Substitutions in a nanobody against an XRE family transcriptional regulator

The target was a DNA-binding transcriptional regulator of the XRE family from Bacillales, or possibly one domain of it. The site considered here spanned helical surfaces and their neighboring loops.

Target sequence: MGLTLKQARQLAGLTQKEVAEVLGVHTHTYMKWERNPEEMSVGTAKQFSRIVKVEVNEIFFEDQSNLIRQNGGEQYVG

Starting nanobody: QVKLEESGGGLVQAGGSLRLSCAASGSTSRIFLMGWFRQAPGKEREFVADILLVRDRTYYADSVKGRFTIYRDNYKNTVYLQMNSLKPEDTAVYYCNALVAGTLADYWGQGTQVTVSS

All structures and binding effects described here come from prediction, not measurement. Residues are numbered sequentially along each chain, without an antibody numbering scheme. Each mutant was built on and compared with the reference, the best design up to that point. The starting nanobody was the first reference, and it could not be placed reliably on the target.

D50M+A101G+L104A was predicted to diminish binding. It removed a charge from the nanobody's CDR2 and trimmed side chains in CDR3. Neither design had a dependable binding mode, so contacts could not explain the decline.

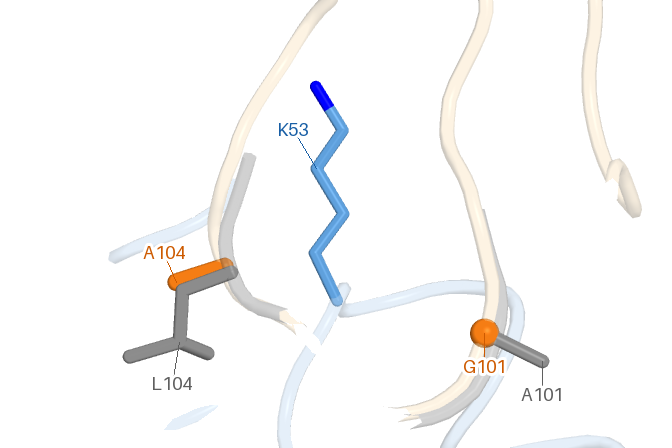
L104A and A101G near target Lys53, with the reference overlaid on the mutant's pose, old side chains in gray, new ones in orange and target residues in blue. In every panel, a dashed line is a polar contact in that particular model; the discussion ignores those that don't recur across predictions.

G102F was also predicted to diminish binding. Phenylalanine adds bulk and restricts the backbone more than glycine, which may have mattered in CDR3, but the placement was too uncertain to tell.

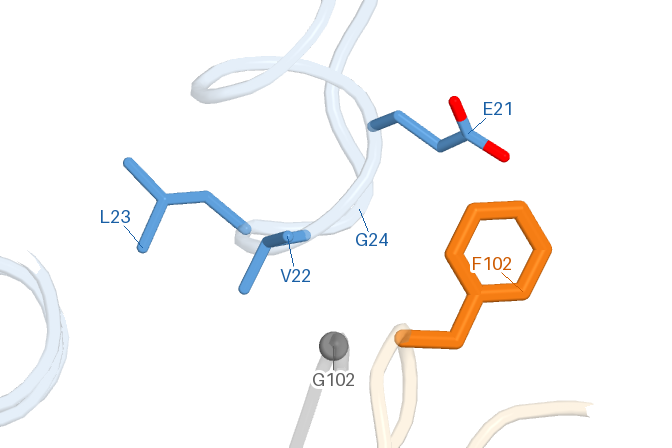
G102F beside target Glu21, Val22, Leu23 and Gly24.

With A105E, predicted binding stayed about the same. The added negative charge in CDR3 left the binding mode unresolved, and the substitution was not kept.

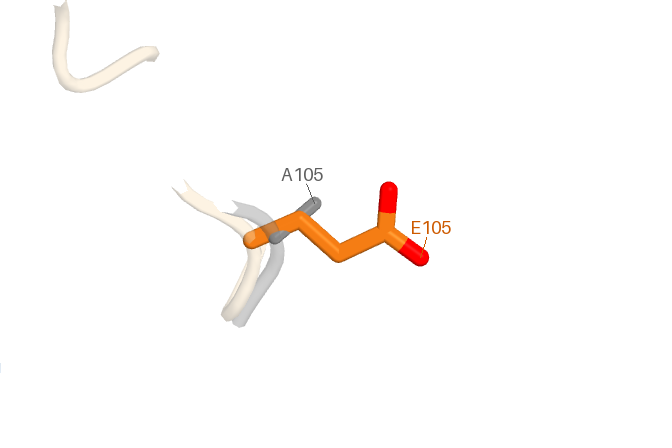
A105E, with no target residue near enough to draw.

L33N+D50Q+N97Q, which touched all three CDRs, was predicted to diminish binding. It replaced a hydrophobic side chain with an amide, neutralized an acid and lengthened another amide. Again there were no trustworthy contacts to interpret.

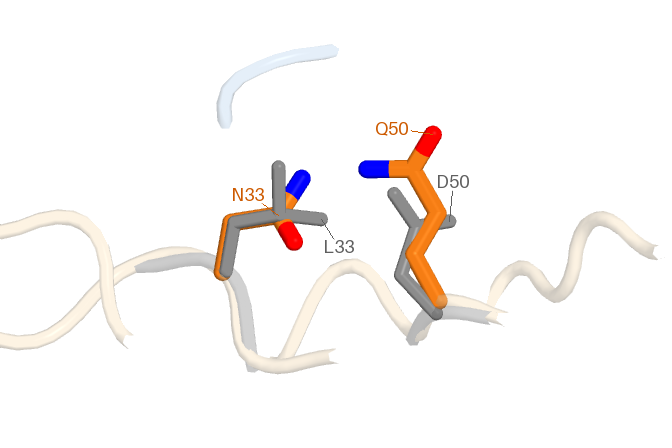
D50Q and L33N, with the reference overlaid on the mutant's pose and no target residue within drawing range.

F32K+T103E+L104E was predicted to boost binding greatly and became the reference. A well-defined complex now emerged. In CDR1, Lys32 formed a salt bridge with target Glu21 and lay against Val22, a pairing that suits lysine's charged tip and hydrocarbon stem. In CDR3, Glu103 made a backbone hydrogen bond to target Gln47, while Glu104 hydrogen-bonded to target Ser41 and Thr44 and rested on Gly43. Charged residues plausibly matched these polar surroundings better than the old ones, though no single substitution could be credited.

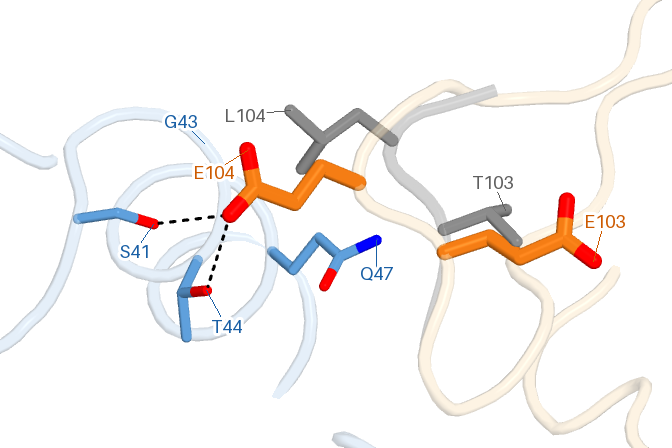
L104E and T103E with target Ser41, Gly43, Thr44 and Gln47.

For L52R+R57G+L99R, the prediction was sharply diminished binding, and the defined pose was lost. In the reference, nanobody Leu52 sat against target Leu14 and Val22, and Leu99 against target Gln47. Nanobody Arg57 hydrogen-bonded to the backbone of target Ile51, despite lying near the like charge of Lys53. Putting charges into packing positions and removing that hydrogen bond could each have contributed.

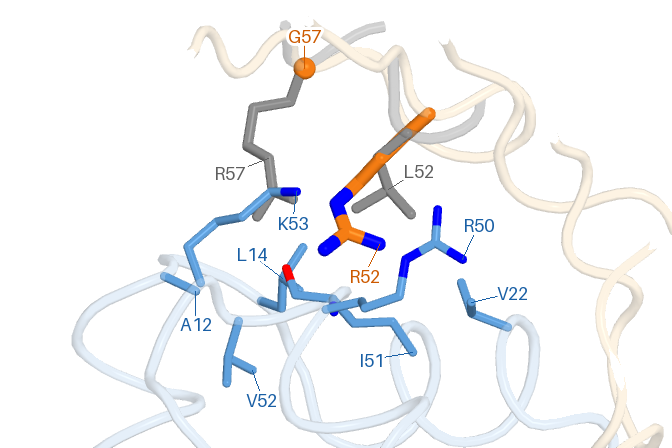
L52R and R57G overlaid on the reference pose, near target Leu14, Val22, Arg50, Ile51 and Lys53.

L99D alone was predicted to diminish binding severely. The leucine had rested against target Gln47, whereas the aspartate mutant had no reliable placement. A short, charged side chain probably could not provide the nonpolar cover that this CDR3 position needed.

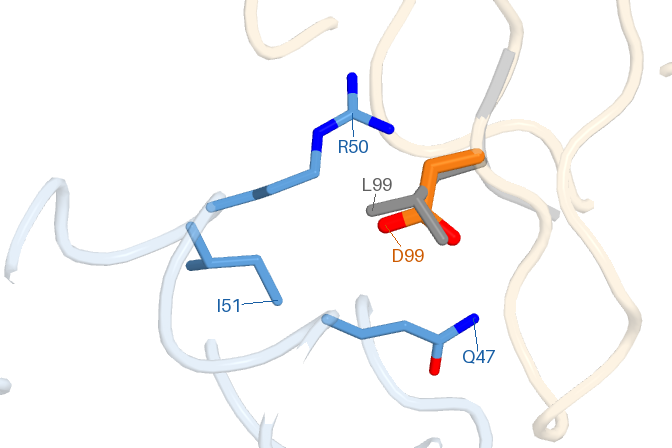
L99D overlaid on the reference pose, with target Gln47, Arg50 and Ile51.

K32R made little difference to predicted binding and was not adopted. Arginine kept the contact with target Val22 but exchanged the salt bridge to Glu21 for a hydrogen bond to that residue's backbone. Either long, basic side chain apparently served, so the salt bridge itself did not seem essential.

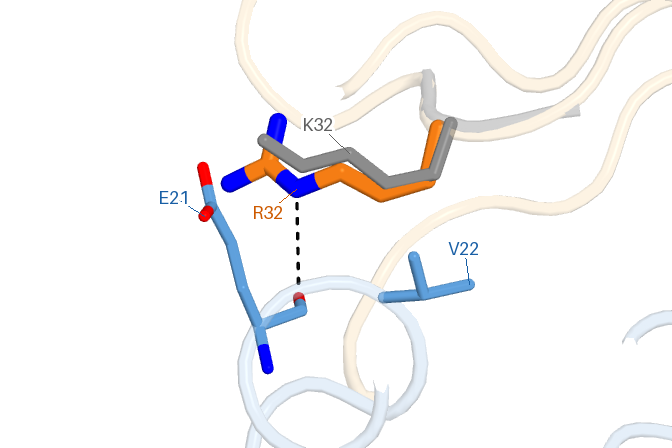
K32R with target Glu21 and Val22.

D50I+L52M+R55P, all in CDR2, was predicted to diminish binding greatly. Nanobody Asp50 had formed a salt bridge with target Lys53, and Leu52 had covered target Leu14 and Val22. Nanobody Arg55 had paired with target Glu18, lain along Leu14 and hydrogen-bonded to the Gly13 backbone. The mutant had no settled binding mode. Isoleucine and proline cannot form salt bridges, and proline also constrains a loop, but the separate costs remained unknown.

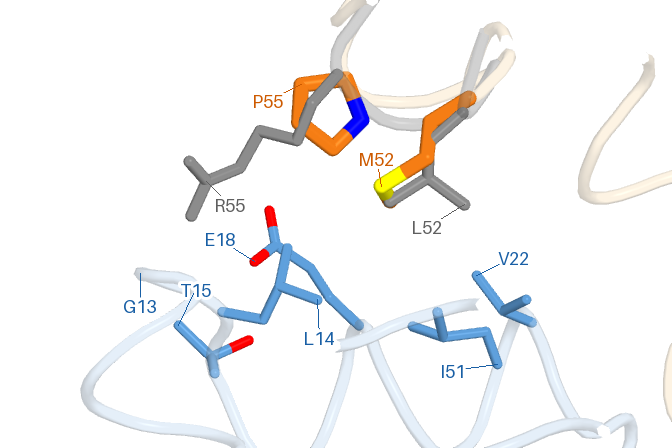
L52M and R55P overlaid on the reference pose, with target Gly13, Leu14, Glu18, Val22 and Ile51.

L99I was predicted to boost binding and was carried into the reference. Isoleucine kept leucine's contact with target Gln47 and also reached Arg50. Elsewhere, nanobody Leu33 came against target Ile51, and nanobody Asp106 gained a hydrogen bond to Gln47. The two isomers differ in where they branch, suggesting that a small change of shape helped neighboring residues settle onto the target helix.

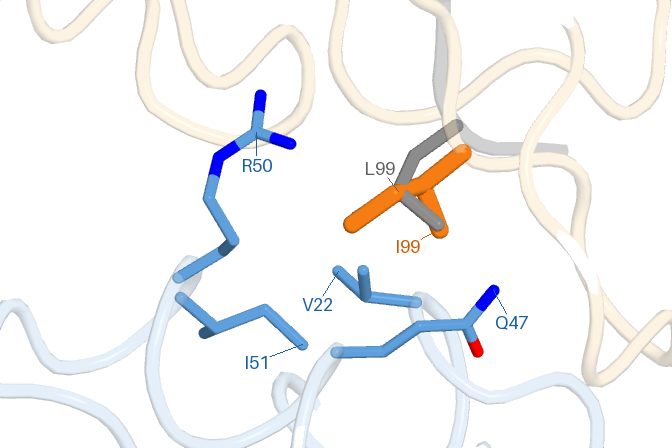
L99I with target Val22, Gln47, Arg50 and Ile51.

K32V+L52V+R55H brought a large predicted drop in binding, and the complex became uncertain. Valine at nanobody position 32 could not reproduce lysine's salt bridge to target Glu21, and at 52 it offered less reach toward target Leu14 and Val22. Histidine, shorter than arginine and mostly neutral, was probably a poor replacement in the network with target Gly13, Leu14 and Glu18. Any of these could have contributed.

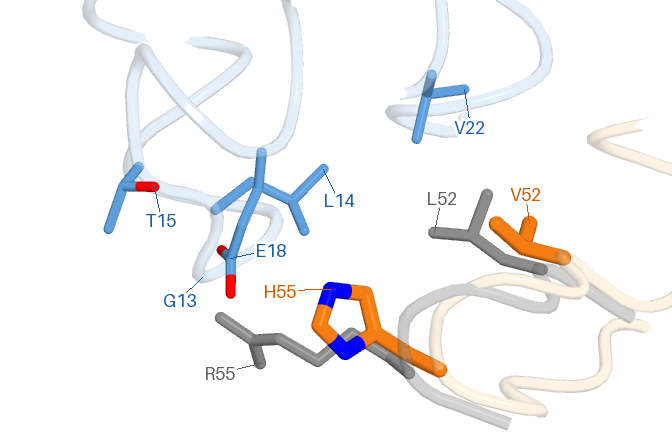
R55H and L52V with target Gly13, Leu14, Thr15, Glu18 and Val22.

I99L+E103D+E104V was predicted to diminish binding. The restored leucine touched target Gln47 and Arg50, and the backbone hydrogen bonds from nanobody positions 103 and 104 to Gln47 survived, as such bonds can when side chains change. Val104 rested on target Gly43 but lost glutamate's hydrogen bond to Ser41. The Leu33 and Asp106 contacts that had arrived with L99I also disappeared, so the reversion probably accounted for part of the decline.

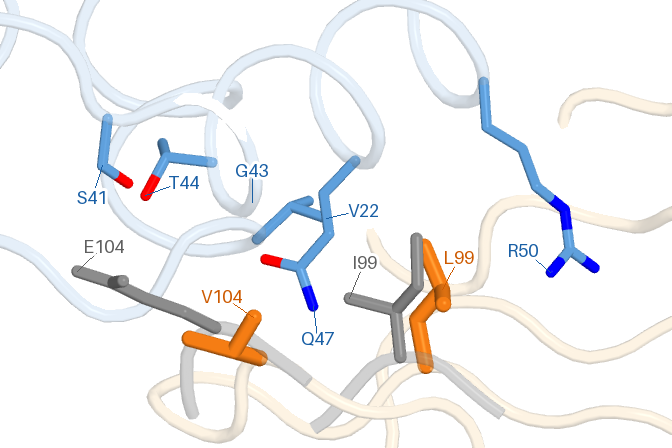
E104V and I99L with target Ser41, Gly43, Thr44, Gln47 and Arg50.

K32R+R55N+A101Q was predicted to diminish binding strongly. Nanobody Arg32 retained only the contact with target Val22. Asn55 hydrogen-bonded to target Glu18 but lacked arginine's salt bridge and its contacts with Gly13 and Leu14. Gln101, replacing an alanine that only grazed the target, bonded to the Glu21 backbone and touched Gly24.

Nanobody Phe47 and Val54 gained contacts with target Lys53 and Glu21, respectively, while Leu33 left target Arg50 and Arg57 lost its bond to target Ile51. New contacts therefore did not ensure improvement. Since K32R had been neutral earlier, R55N was a plausible cause, although A101Q could not be excluded.

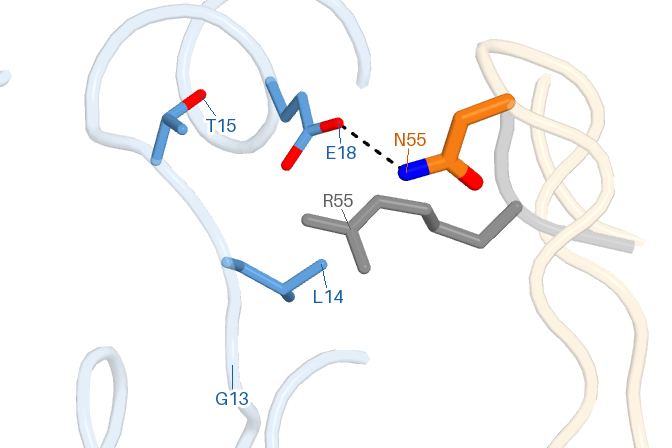
R55N with target Gly13, Leu14, Thr15 and Glu18.

D106A was predicted to diminish binding. This CDR3 aspartate had hydrogen-bonded to target Gln47 and formed a salt bridge with Arg50, whereas alanine made no lasting contact. Nanobody Arg57 also stopped leaning on target Lys53. As a lone substitution, it gave direct support for an acidic side chain here.

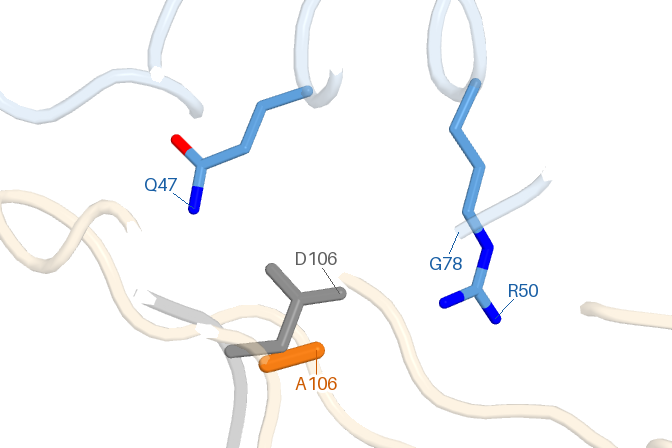
D106A with target Gln47, Arg50 and Gly78.

Predicted binding fell steeply with R57K+I99V+E104P, which could not be placed reliably. Lysine kept the charge at nanobody position 57 but lacked the guanidinium group of the arginine that had bonded to the target Ile51 backbone. Valine offered less surface than Ile99 to target Gln47 and Arg50. Proline at 104 had neither a side chain able to bond to target Ser41 nor a backbone NH, which may have affected the bond to Gln47. These effects could not be separated.

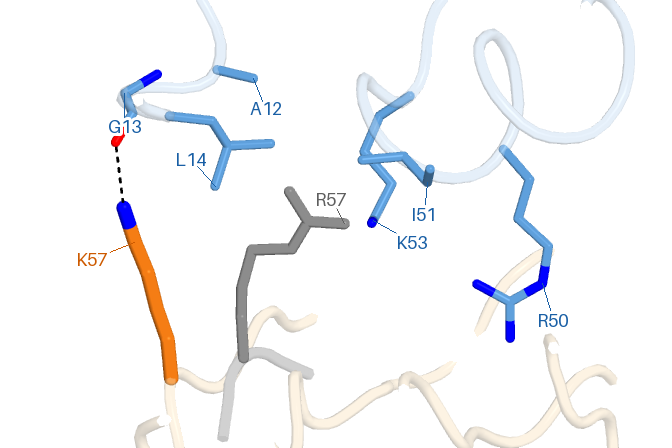
R57K with target Leu14, Arg50, Ile51 and Lys53.

M34V+V54I+T58R was predicted to boost binding and became the reference. In CDR2, Ile54 kept valine's contact with target Val22 and extended to Glu18. Nanobody positions 34 and 58 had no steady target contact before or after. The extra carbon at 54 was the most visible explanation, but indirect effects of the other substitutions on loop shape remained possible.

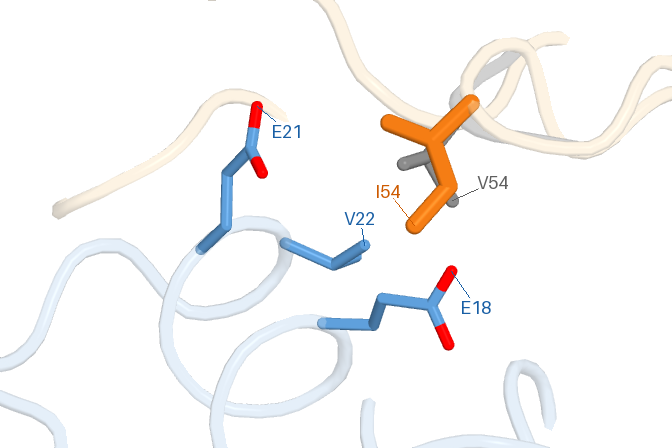
V54I with target Glu18, Glu21 and Val22.

Y59R+G102N+D106R was predicted to diminish binding drastically, leaving no dependable pose. Nanobody Tyr59 had lain against target Lys53, Gly102 had shared a backbone-to-backbone hydrogen bond with target Leu23, and Asp106 had engaged target Gln47 and Arg50. Both new arginines would have faced positive charges, making repulsion a likely contributor. Asparagine may also have disturbed the close backbone approach at 102.

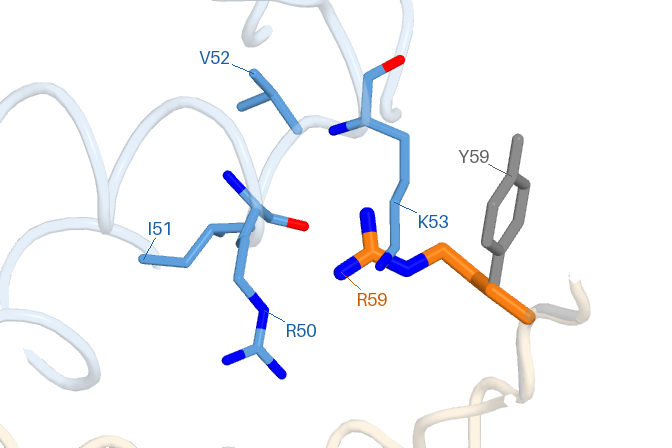
Y59R overlaid on the reference pose, with target Arg50, Ile51, Val52 and Lys53.

The best design overall combined F32K+M34V+V54I+T58R+L99I+T103E+L104E. It had a confidently modelled interface and was predicted to bind far better than the starting nanobody.

Final nanobody: QVKLEESGGGLVQAGGSLRLSCAASGSTSRIKLVGWFRQAPGKEREFVADILLIRDRRYYADSVKGRFTIYRDNYKNTVYLQMNSLKPEDTAVYYCNAIVAGEEADYWGQGTQVTVSS

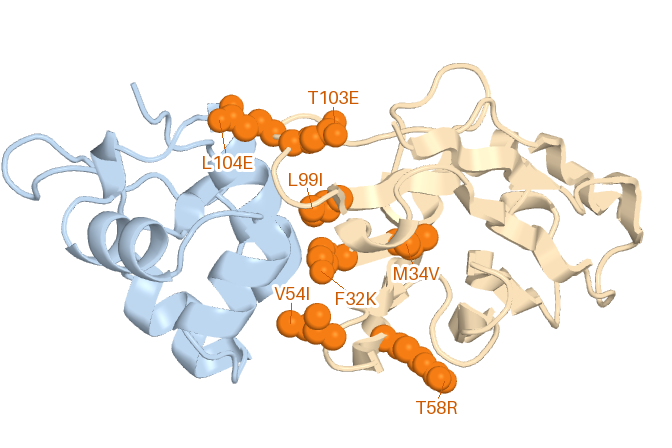
The whole final complex, with the target in pale blue, the nanobody in pale orange and side chains that differ from the start as orange spheres.

The predictions favored a binder that matched both charged faces of this site. Toward target Glu18 and Glu21, that meant long, basic side chains: arginine at nanobody position 55, and lysine or arginine at 32. Toward target Arg50 and Lys53, it meant the acids Asp106 and Asp50, supported by a hydrogen bond from nanobody Asn97 to Arg50.

Between those faces, the favored design used close-fitting nonpolar residues. Nanobody Leu52 and Ile54 covered the target patch of Leu14, Glu18 and Val22, while Leu33, Phe37, Tyr59 and Ile99 lay along the stretch from target Gln47 to Lys53. Hydrogen bonds completed the fit, from nanobody Arg57 to target Ile51, Gly102 to Leu23, Glu103 and Glu104 to Gln47, and Glu104 to Ser41.

Single substitutions gave the clearest guidance: prefer isoleucine to leucine at nanobody position 99 and avoid aspartate there, keep the acid at 106, and avoid phenylalanine at 102. More tentatively, the combined mutants argued against shortening Arg55, replacing Leu52, introducing proline at interface positions or adding positive charge opposite target Arg50 and Lys53.